User: I have two sequences to work from.
Target, a thioredoxin family protein from Alkalibacillus: MSQTETLQSIEEVRAFVAENDHALLFISSQGCSVCSALWPRIQDELETYDNIALGYVDVDEVKEVSGEYLVFTAPITLVFQNQKEVMREDRFIRIEAFSEKMDLMLT
Starting binder, a nanobody of 119 residues: QVQLVESGGGLVQAGGSLRLSCAASGITSSNYIAGWYRQAPGKERELVAGIDYDGSITYYADSVKGRFTISRDNAKNTVYLQMNSLKPEDTAVYYCAALVFLLHGEIYWGQGTQVTVSS

This is the structural model for those sequences.
């Protein structure tokens, strides 16, 4: 089962990426209906893996993520492998293609 | 090879204007999002403005909203920062940055251009 965290500071975000060989950051904003619909879908797609950590961050609460990862919109899904960003998906994410790439990375 | 070359920095009096340019090479203009960062002595580098692939989405730090405008000319593969109503607090080295998805989402940096705003 994938593990999910809510990250509330840039220090927590940095630690999260540093501490997990595979990490996913879902970057949301307040009042984002697309974010509310997509986040559960991302969690469901990755539920069966035990080698990826999932992090949720609200850019309005952790404004530093914009500069840390060059993020201007929400939702943005970032995937890290060994502390390097290897995937970035916006609101137009194609879930089937995303799932195929994640399966190749995680198995 | 991705290269970013900044230009347009200099010395200007408070209230003045400068226009920074970032000429990119080694990447197609539609394949990166860009930002301008600045770093003053003794401070951490901060993102001041950002722009997506076609310029339809922009970002500004609160400290520069209404005074700075980011833009891009994809035909020239160049990103601009128009800086108006400059203040001494804007004094910093300004860096162009590009996030290139086809190269594993790495951020590439220019060498920086000095902006000095005298009172």
């Amino acid at each position: 089962m994938s593990q999910t965290e809510t990250l509330q500071s840039i220090e927590e975000v940095r630690a999260f990426v540093a501490e997990n060989d595979h990490a996913l950051l879902f970057i949301s904003s307040q009042g984002c209906s697309v974010c509310s619909a997509l986040w559960p879908r991302i969690q469901d797609e990755l539920e069966t893996y035990d080698n990826i950590a999932l992090g949720y961050v609200d850019v309005d609460e952790v404004k530093e993520v914009s500069g840390e990862y060059l993020v201007f919109t929400a939702p943005i899904t970032l995937v890290f492998q060994n502390q390097k960003e290897v995937m970035r998906e916006d609101r137009f994410i194609r879930i089937e293609a995303f799932s195929e790439k994640m399966d190749l990375m995680l198995t | 090879q991705v290269q970013l070359v900044e230009s347009g920095g200099g010395l200007v009096q408070a209230g003045g204007s400068l226009r920074l340019s970032c000429a990119a090479s080694g990447i197609t203009s539609s394949n990166y999002i860009a930002g301008w960062y600045r770093q003053a002595p003794g401070k951490e580098r901060e993102l001041v403005a950002g722009i997506d692939y076609d310029g339809s989405i922009t970002y500004y730090a609160d400290s520069v909203k209404g005074r700075f405008t980011i833009s891009r000319d994809n035909a020239k593969n160049t990103v601009y920062l128009q800086m108006n109503s400059l203040k001494p607090e804007d004094t910093a080295v300004y860096y162009c940055a590009a996030l290139v998805f086809l190269l594993h989402g790495e951020i590439y940096w220019g060498q920086g251009t000095q902006v000095t705003v005298s009172s």
Where on the target does the nanobody sit, and what holds it there?

Expert: Nothing here comes from a lab bench: the structures are computed, and every effect on binding is a model's prediction. Numbering simply counts along each chain.

The site on the target combines the end of a helix (K63 to Y69), the loop after it (L70 to T73) and a strand (K84 to R88). It offers nonpolar side chains, chiefly L70 and F72, beside charged ones: K84 and R88 are positive, E68 and E85 negative.

On the nanobody, I33 in CDR1 packs against L70 and F72. Two framework residues join in: L47 lies against S66, G67 and L70, while Y37 touches G67 and L70 and its side chain hydrogen-bonds to the backbone of G67. In CDR2, I57 meets T73 and Y59 meets F72. In CDR3, L99 and F101 both pack on R88, and E106 forms a salt bridge with K84.

User: Take a mutant of that starting design with three substitutions: A34W in CDR1, G50F in CDR2 and H104N in CDR3. What happens?

Expert: All three original residues make only light contact: A34 and G50 graze F72, and H104 grazes E85. The mutant is predicted to be strongly damaging, so the starting design remains the best design so far. The model can't place the mutant reliably, which leaves its new contacts unknown. A likely factor is bulk, since W34 and F50 put large rings where small residues sat near F72, but the three substitutions aren't separated.

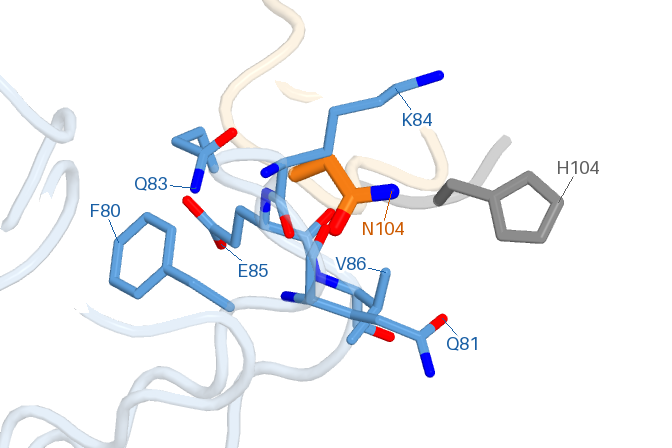
Close-up of H104N laid onto the earlier design's pose, near target residues K84 and E85, with the old side chain gray, the new one orange and the target's residues blue. These views use one predicted model apiece and draw its polar contacts as dashes; a bond that most other predictions lack is treated as absent in the text.

User: Now I33Y in CDR1 with L99W and E106D in CDR3, again on the starting design.

Expert: These replace three working contacts: I33 against L70 and F72, L99 against R88, and the salt bridge from E106 to K84. Together they are predicted to be damaging, though less severely than the previous set, and none is kept. No dependable pose emerges. D106 keeps the negative charge but is shorter than E106, so it may reach K84 less well; how much that matters beside the other two is unknown.

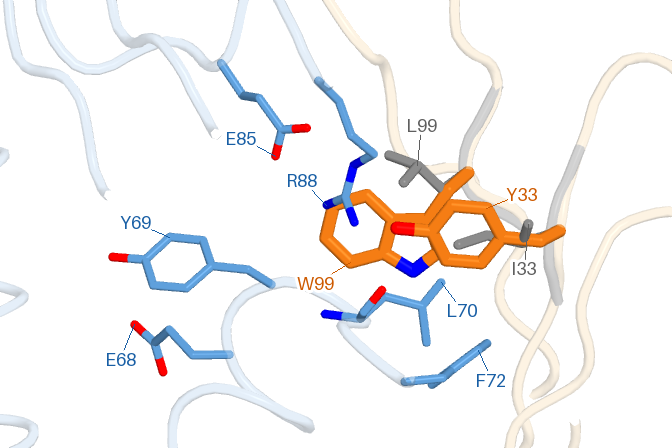
Close-up of I33Y and L99W laid onto the earlier design's pose, near target residues L70, F72 and R88.

User: What about G50A and Y59F in CDR2, plus L99F in CDR3?

Expert: G50 skims F72, Y59 packs on that same residue, and L99 lies against R88. On paper these are modest changes: one added methyl, one lost hydroxyl, one nonpolar side chain for another. Even so, the combination is predicted to be heavily damaging, and the starting design stands. With no trustworthy placement of the mutant, the contacts don't explain why, and the blame can't be assigned to any one substitution.

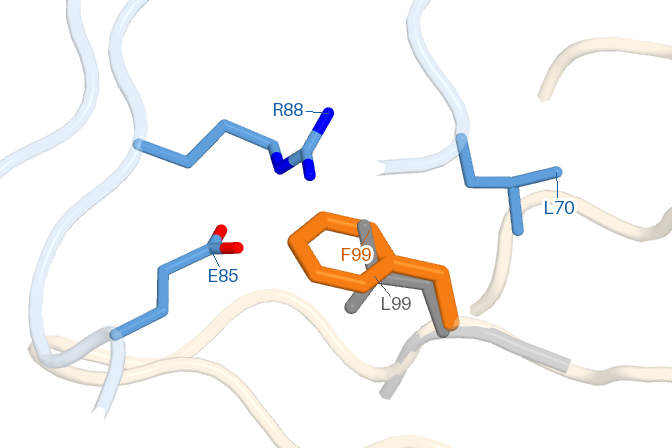
Close-up of L99F laid onto the earlier design's pose, near target residues L70, E85 and R88.

User: And I51L with D52F in CDR2, alongside L99Q in CDR3?

Expert: I51 and D52 each make slight contact with F72, and L99 packs on R88. This mutant, too, is predicted to be very damaging and is set aside. Its pose is uncertain. One plausible contributor is L99Q, which puts a polar side chain where a nonpolar one had been packing, but D52F also changes both charge and size.

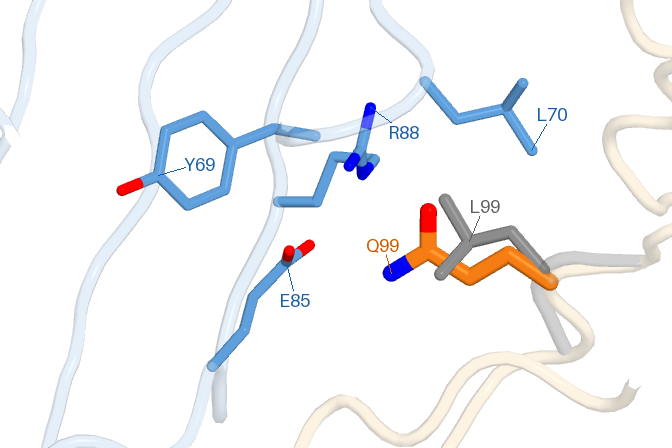
Close-up of L99Q laid onto the earlier design's pose, near target residues L70, E85 and R88.

User: Let's try a single substitution on the starting design: G50E in CDR2.

Expert: G50 has no side chain beyond a hydrogen and just brushes F72. Replacing it alone is predicted to be severely damaging, so G50 stays. The model finds no reliable arrangement for E50. The probable reason is that a larger, negatively charged side chain suits neither the limited room nor the nonpolar F72.

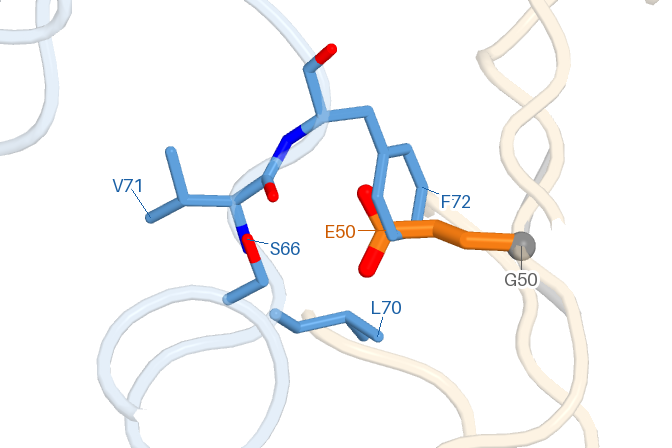
Close-up of G50E laid onto the earlier design's pose, near target residues S66, L70, V71 and F72.

User: Next, I51V in CDR2 with L99F and F101L in CDR3.

Expert: I51 lightly touches F72, while L99 and F101 both pack on R88. The prediction is again strongly damaging, and the starting design carries on unchanged. Where the new side chains would settle is unclear. F101L removes an aromatic ring from beside R88, which may contribute, but the other two changes came with it.

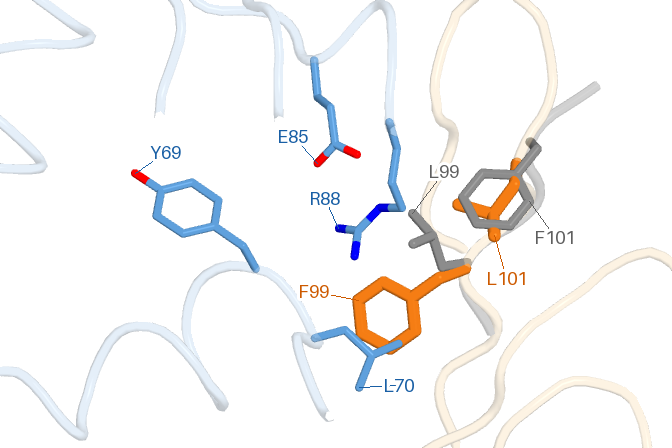
Close-up of L99F and F101L laid onto the earlier design's pose, near target residues L70, E85 and R88.

User: How about I107N alone, near the end of CDR3?

Expert: I107 makes marginal contact with E68 and L70. This one substitution is predicted to be highly damaging, and I107 is retained. No firm pose is available for N107. Perhaps a short, uncharged polar side chain gives up nonpolar contact near L70 without gaining enough in exchange.

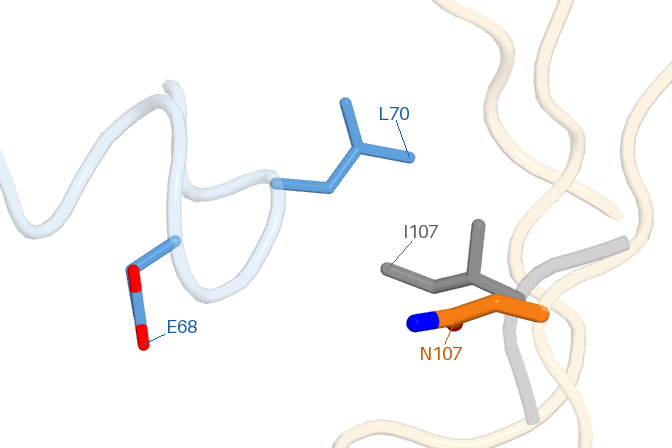
Close-up of I107N laid onto the earlier design's pose, near target residues E68 and L70.

User: And F101Y on its own, also in CDR3?

Expert: F101 packs on R88. The substitution is predicted to be tolerated, with binding about the same, so it isn't adopted. Y101 still packs on R88. That fits the chemistry: tyrosine keeps the aromatic ring and adds only a hydroxyl.

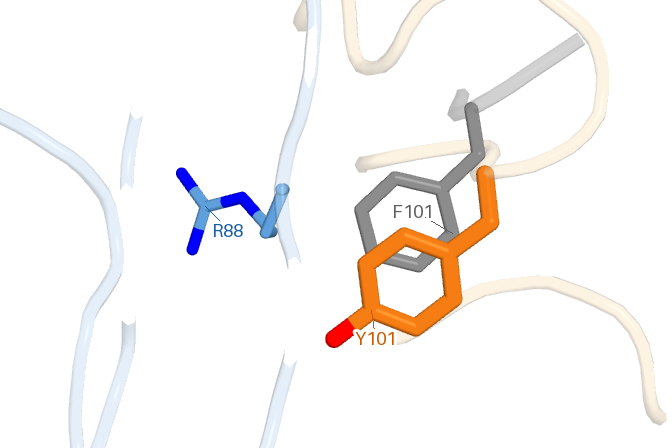
Close-up of F101Y beside target residue R88.

User: Back to three at once: I33F and G35R in CDR1, with Y59F in CDR2.

Expert: I33 packs on L70 and F72, G35 barely reaches L70, and Y59 covers F72. The mutant is predicted to be profoundly damaging, and the starting design still leads. Its contacts can't be read with confidence. G35R is a reasonable suspect, because it swaps the smallest residue for a long, charged one close to nonpolar L70, but it wasn't tested alone.

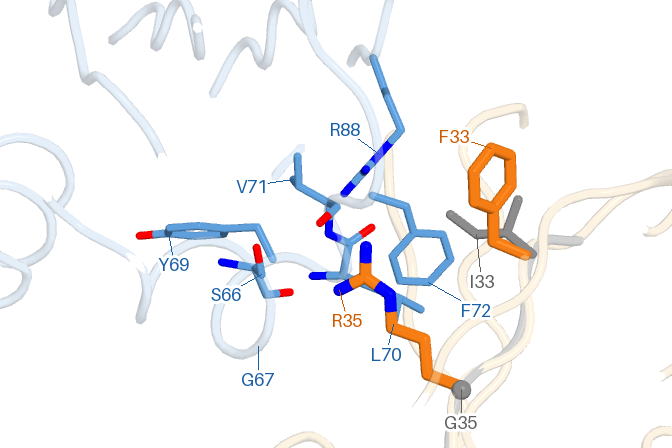
Close-up of I33F and G35R laid onto the earlier design's pose, near target residues L70 and F72.

User: What does I51L do by itself in CDR2?

Expert: I51 only grazes F72. Changing it is predicted to be neutral, so the substitution is not carried forward. L51 touches F72 just as lightly, and elsewhere L99 picks up packing on L70. Isoleucine and leucine are alike in size and polarity, which probably accounts for the small effect.

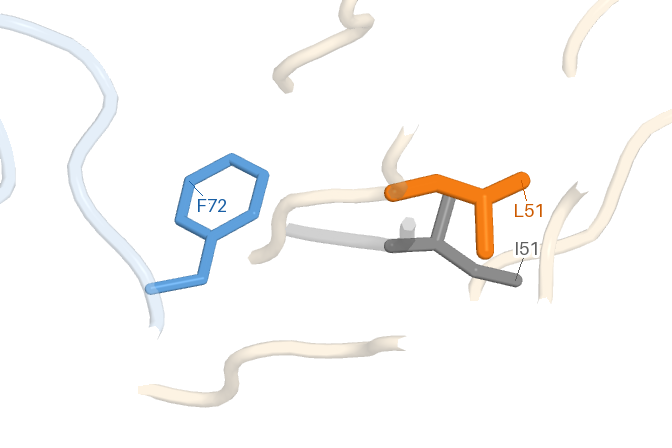
Close-up of I51L beside target residue F72.

User: Now T28P in CDR1 with L102V and H104Y in CDR3, still on the starting design.

Expert: T28 and L102 have no steady contact with the target, and H104 merely skims E85. This mutant is predicted to be strongly advantageous. It becomes the best design so far, and all three substitutions are carried forward.

Y104 now packs on K84, and F101 gains contact with E85, while L99 gives up its packing on R88. The larger aromatic side chain at 104 probably offers K84 more surface than histidine did. P28 and V102 still make no steady contact, but they could act indirectly, so the gain belongs to the trio.

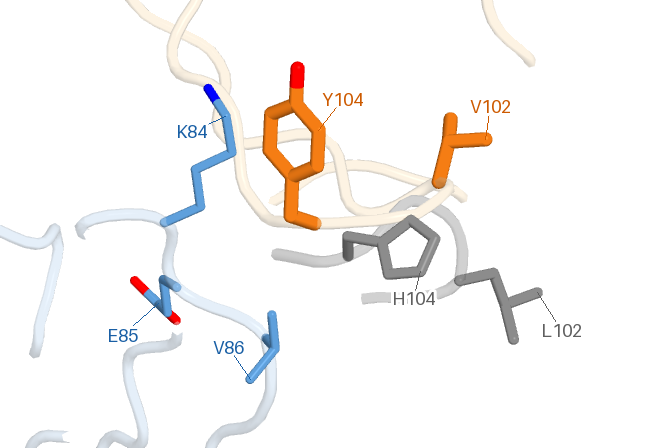
Close-up of H104Y and L102V near target residues K84, E85 and V86.

User: On that new design, try G50K and Y59L in CDR2 with F101L in CDR3.

Expert: Here G50 brushes F72, Y59 packs on S66 and F72, and F101 packs on E85 and V86. The outcome is predicted to be very damaging, and nothing is kept. The model offers no settled pose. Two aromatic rings are lost and a charged side chain replaces a glycine; any of these could hurt, and the mutant doesn't tell them apart.

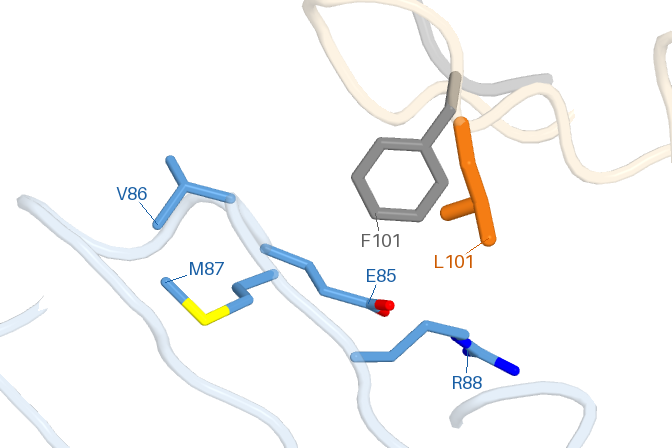
Close-up of F101L laid onto the earlier design's pose, near target residues E85, V86, M87 and R88.

User: What about I33R in CDR1 together with V102L and Y104H, which put the original CDR3 residues back?

Expert: I33 packs on F72, V102 has no steady contact, and Y104 packs on K84. This is predicted to be markedly damaging, so Y104 and V102 both stay. The new contacts are uncertain. R33 would place a positive charge among nonpolar neighbors and not far from the target's own positive R88, a likely problem, though the two reversions may share the cost.

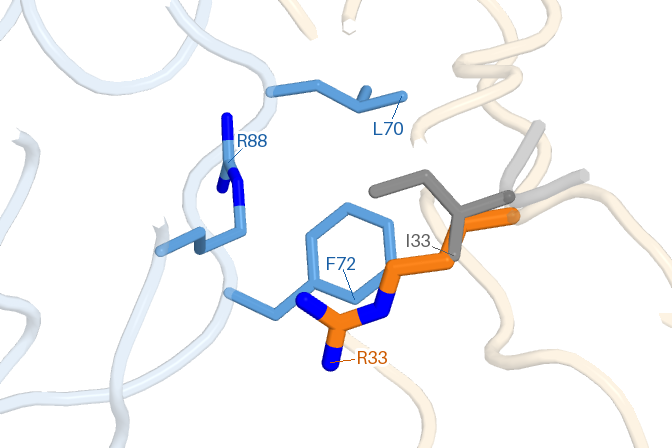
Close-up of I33R near target residues L70, F72 and R88.

User: Position 107 again, this time I107K alone on the best design so far.

Expert: I107 now packs on L70. The substitution is predicted to be advantageous, a plain gain, and K107 joins the best design so far. Its side chain hydrogen-bonds to the backbone of G67 and E68, and I57 adds packing on F72. Lysine is long and positively charged, which suits a spot beside the negative E68. Asparagine, short and uncharged, lacks both features, although it was tried in the starting design.

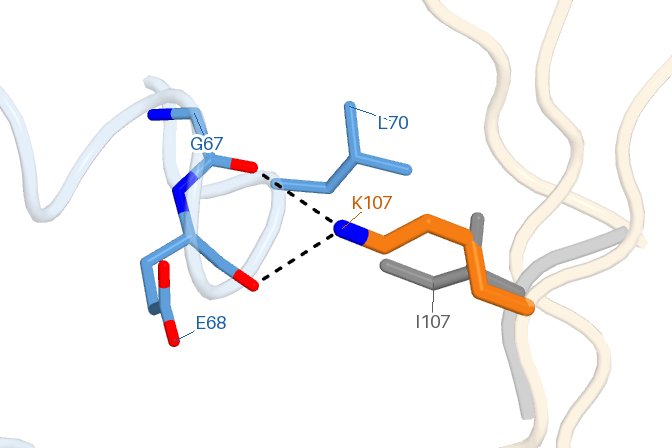
Close-up of I107K near target residues G67, E68 and L70.

User: And F101V alone, with K107 in place?

Expert: F101 packs on E85, V86 and M87. Its replacement is predicted to be severely damaging, and F101 remains. V101 touches E85, V86, M87 and R88 only faintly, and I57 loses its packing on F72. The likely reason is size: valine is too small to fill the space of an aromatic ring.

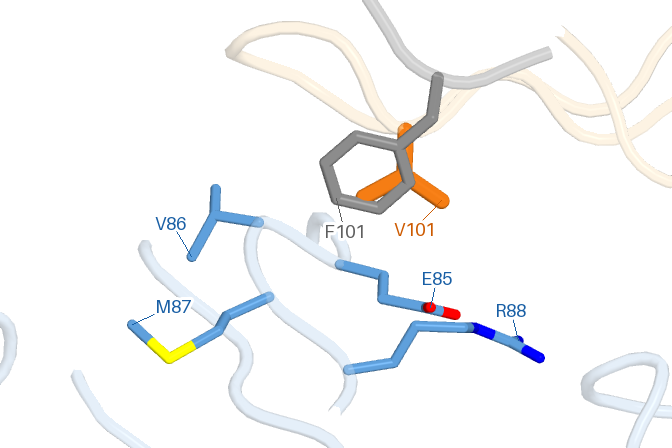
Close-up of F101V near target residues E85, V86, M87 and R88.

User: Then I33T and A34K in CDR1, with Y104F in CDR3.

Expert: I33 packs on L70 and F72, A34 lightly touches the same pair, and Y104 packs on K84. Together the changes are predicted to be strongly damaging, so all three are dropped.

The direct contacts look deceptively healthy. T33 still packs on L70 and F72, K34 still grazes them, and F104 covers both K84 and V86. K107 even gains packing on L70. The losses lie elsewhere: L47 and L99 come away from L70, and I57 from F72. That weaker nonpolar packing may explain the result, but which substitution causes it is unresolved.

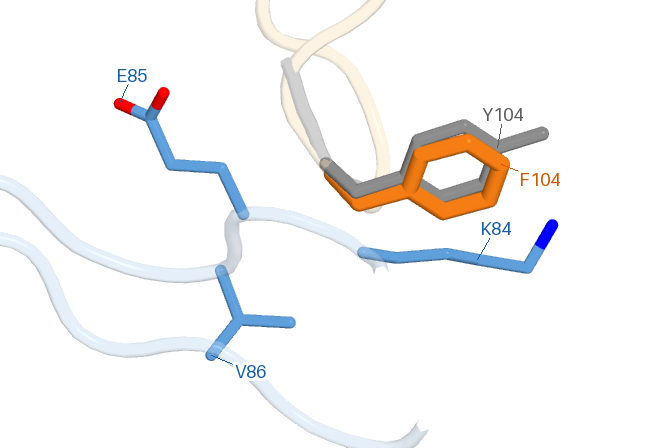
Close-up of Y104F near target residues K84, E85 and V86.

User: One more at position 33: I33L alone.

Expert: I33 packs on L70 and F72. Leucine here is predicted to be tolerated, leaving binding essentially level, so I33 stays. L33 touches L70, F72 and R88 only lightly. Its similar size and nonpolar character may be why the looser contact costs so little.

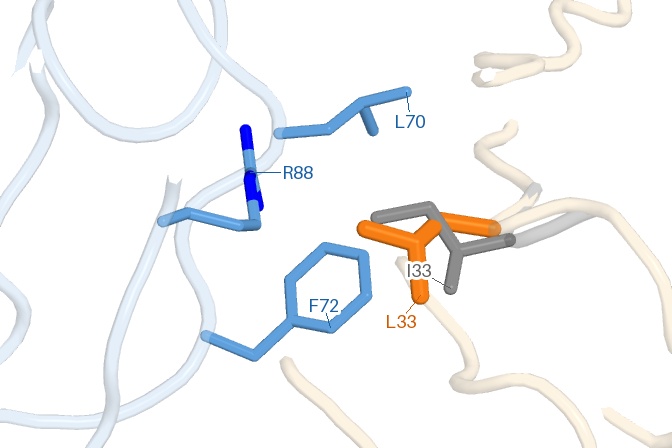
Close-up of I33L near target residues L70, F72 and R88.

User: That was the last mutant. Which design comes out on top?

Expert: The starting design plus T28P, L102V, H104Y and I107K. It is predicted to bind far better than the start, and its modelled interface is confident.
Final design: QVQLVESGGGLVQAGGSLRLSCAASGIPSSNYIAGWYRQAPGKERELVAGIDYDGSITYYADSVKGRFTISRDNAKNTVYLQMNSLKPEDTAVYYCAALVFVLYGEKYWGQGTQVTVSS

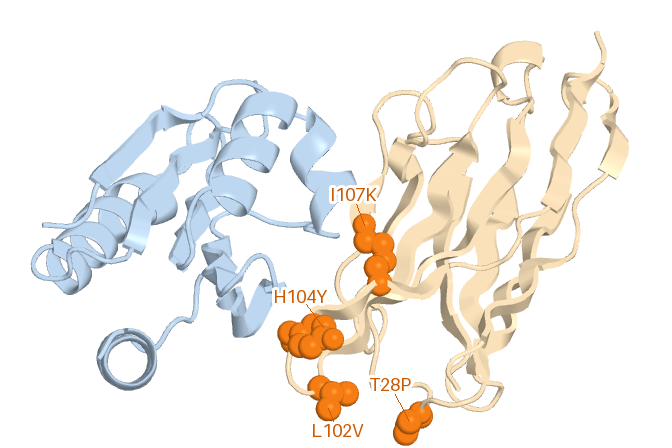
The whole final complex, with the target pale blue, the binder pale orange and the side chains that differ from the start shown as orange spheres.

User: So what does this target want from a binder?

Expert: The predictions favor a nonpolar patch over L70 and F72, framed by well-placed polar and charged contacts. I33, L47, I57, Y59 and L99 supply most of the patch, and Y37 adds its hydrogen bond to the backbone of G67. At 33, leucine is tolerated, while every set containing Y, F, R or T there fares worse. Those sets carried other changes, so a medium-sized nonpolar side chain is the safe reading, not a proven rule.

Along the target's strand, keep an aromatic residue at 101: tyrosine is tolerated in the starting design, and valine alone is severely damaging. Tyrosine at 104 packs on K84 and belongs to the trio with the large predicted gain, though its own share is unknown. Backbone matters as well, since G105 pairs with E85 through a backbone-to-backbone hydrogen bond.

At 107, choose a long, positive side chain that can reach the backbone of G67 and E68; avoid asparagine. Leave G50 alone: glutamate there is damaging by itself, and the sets with F, A or K also fail. Be cautious at L99 and Y59, where every set that changed them scored worse, though neither was tested singly. I51 matters less, as leucine is tolerated there.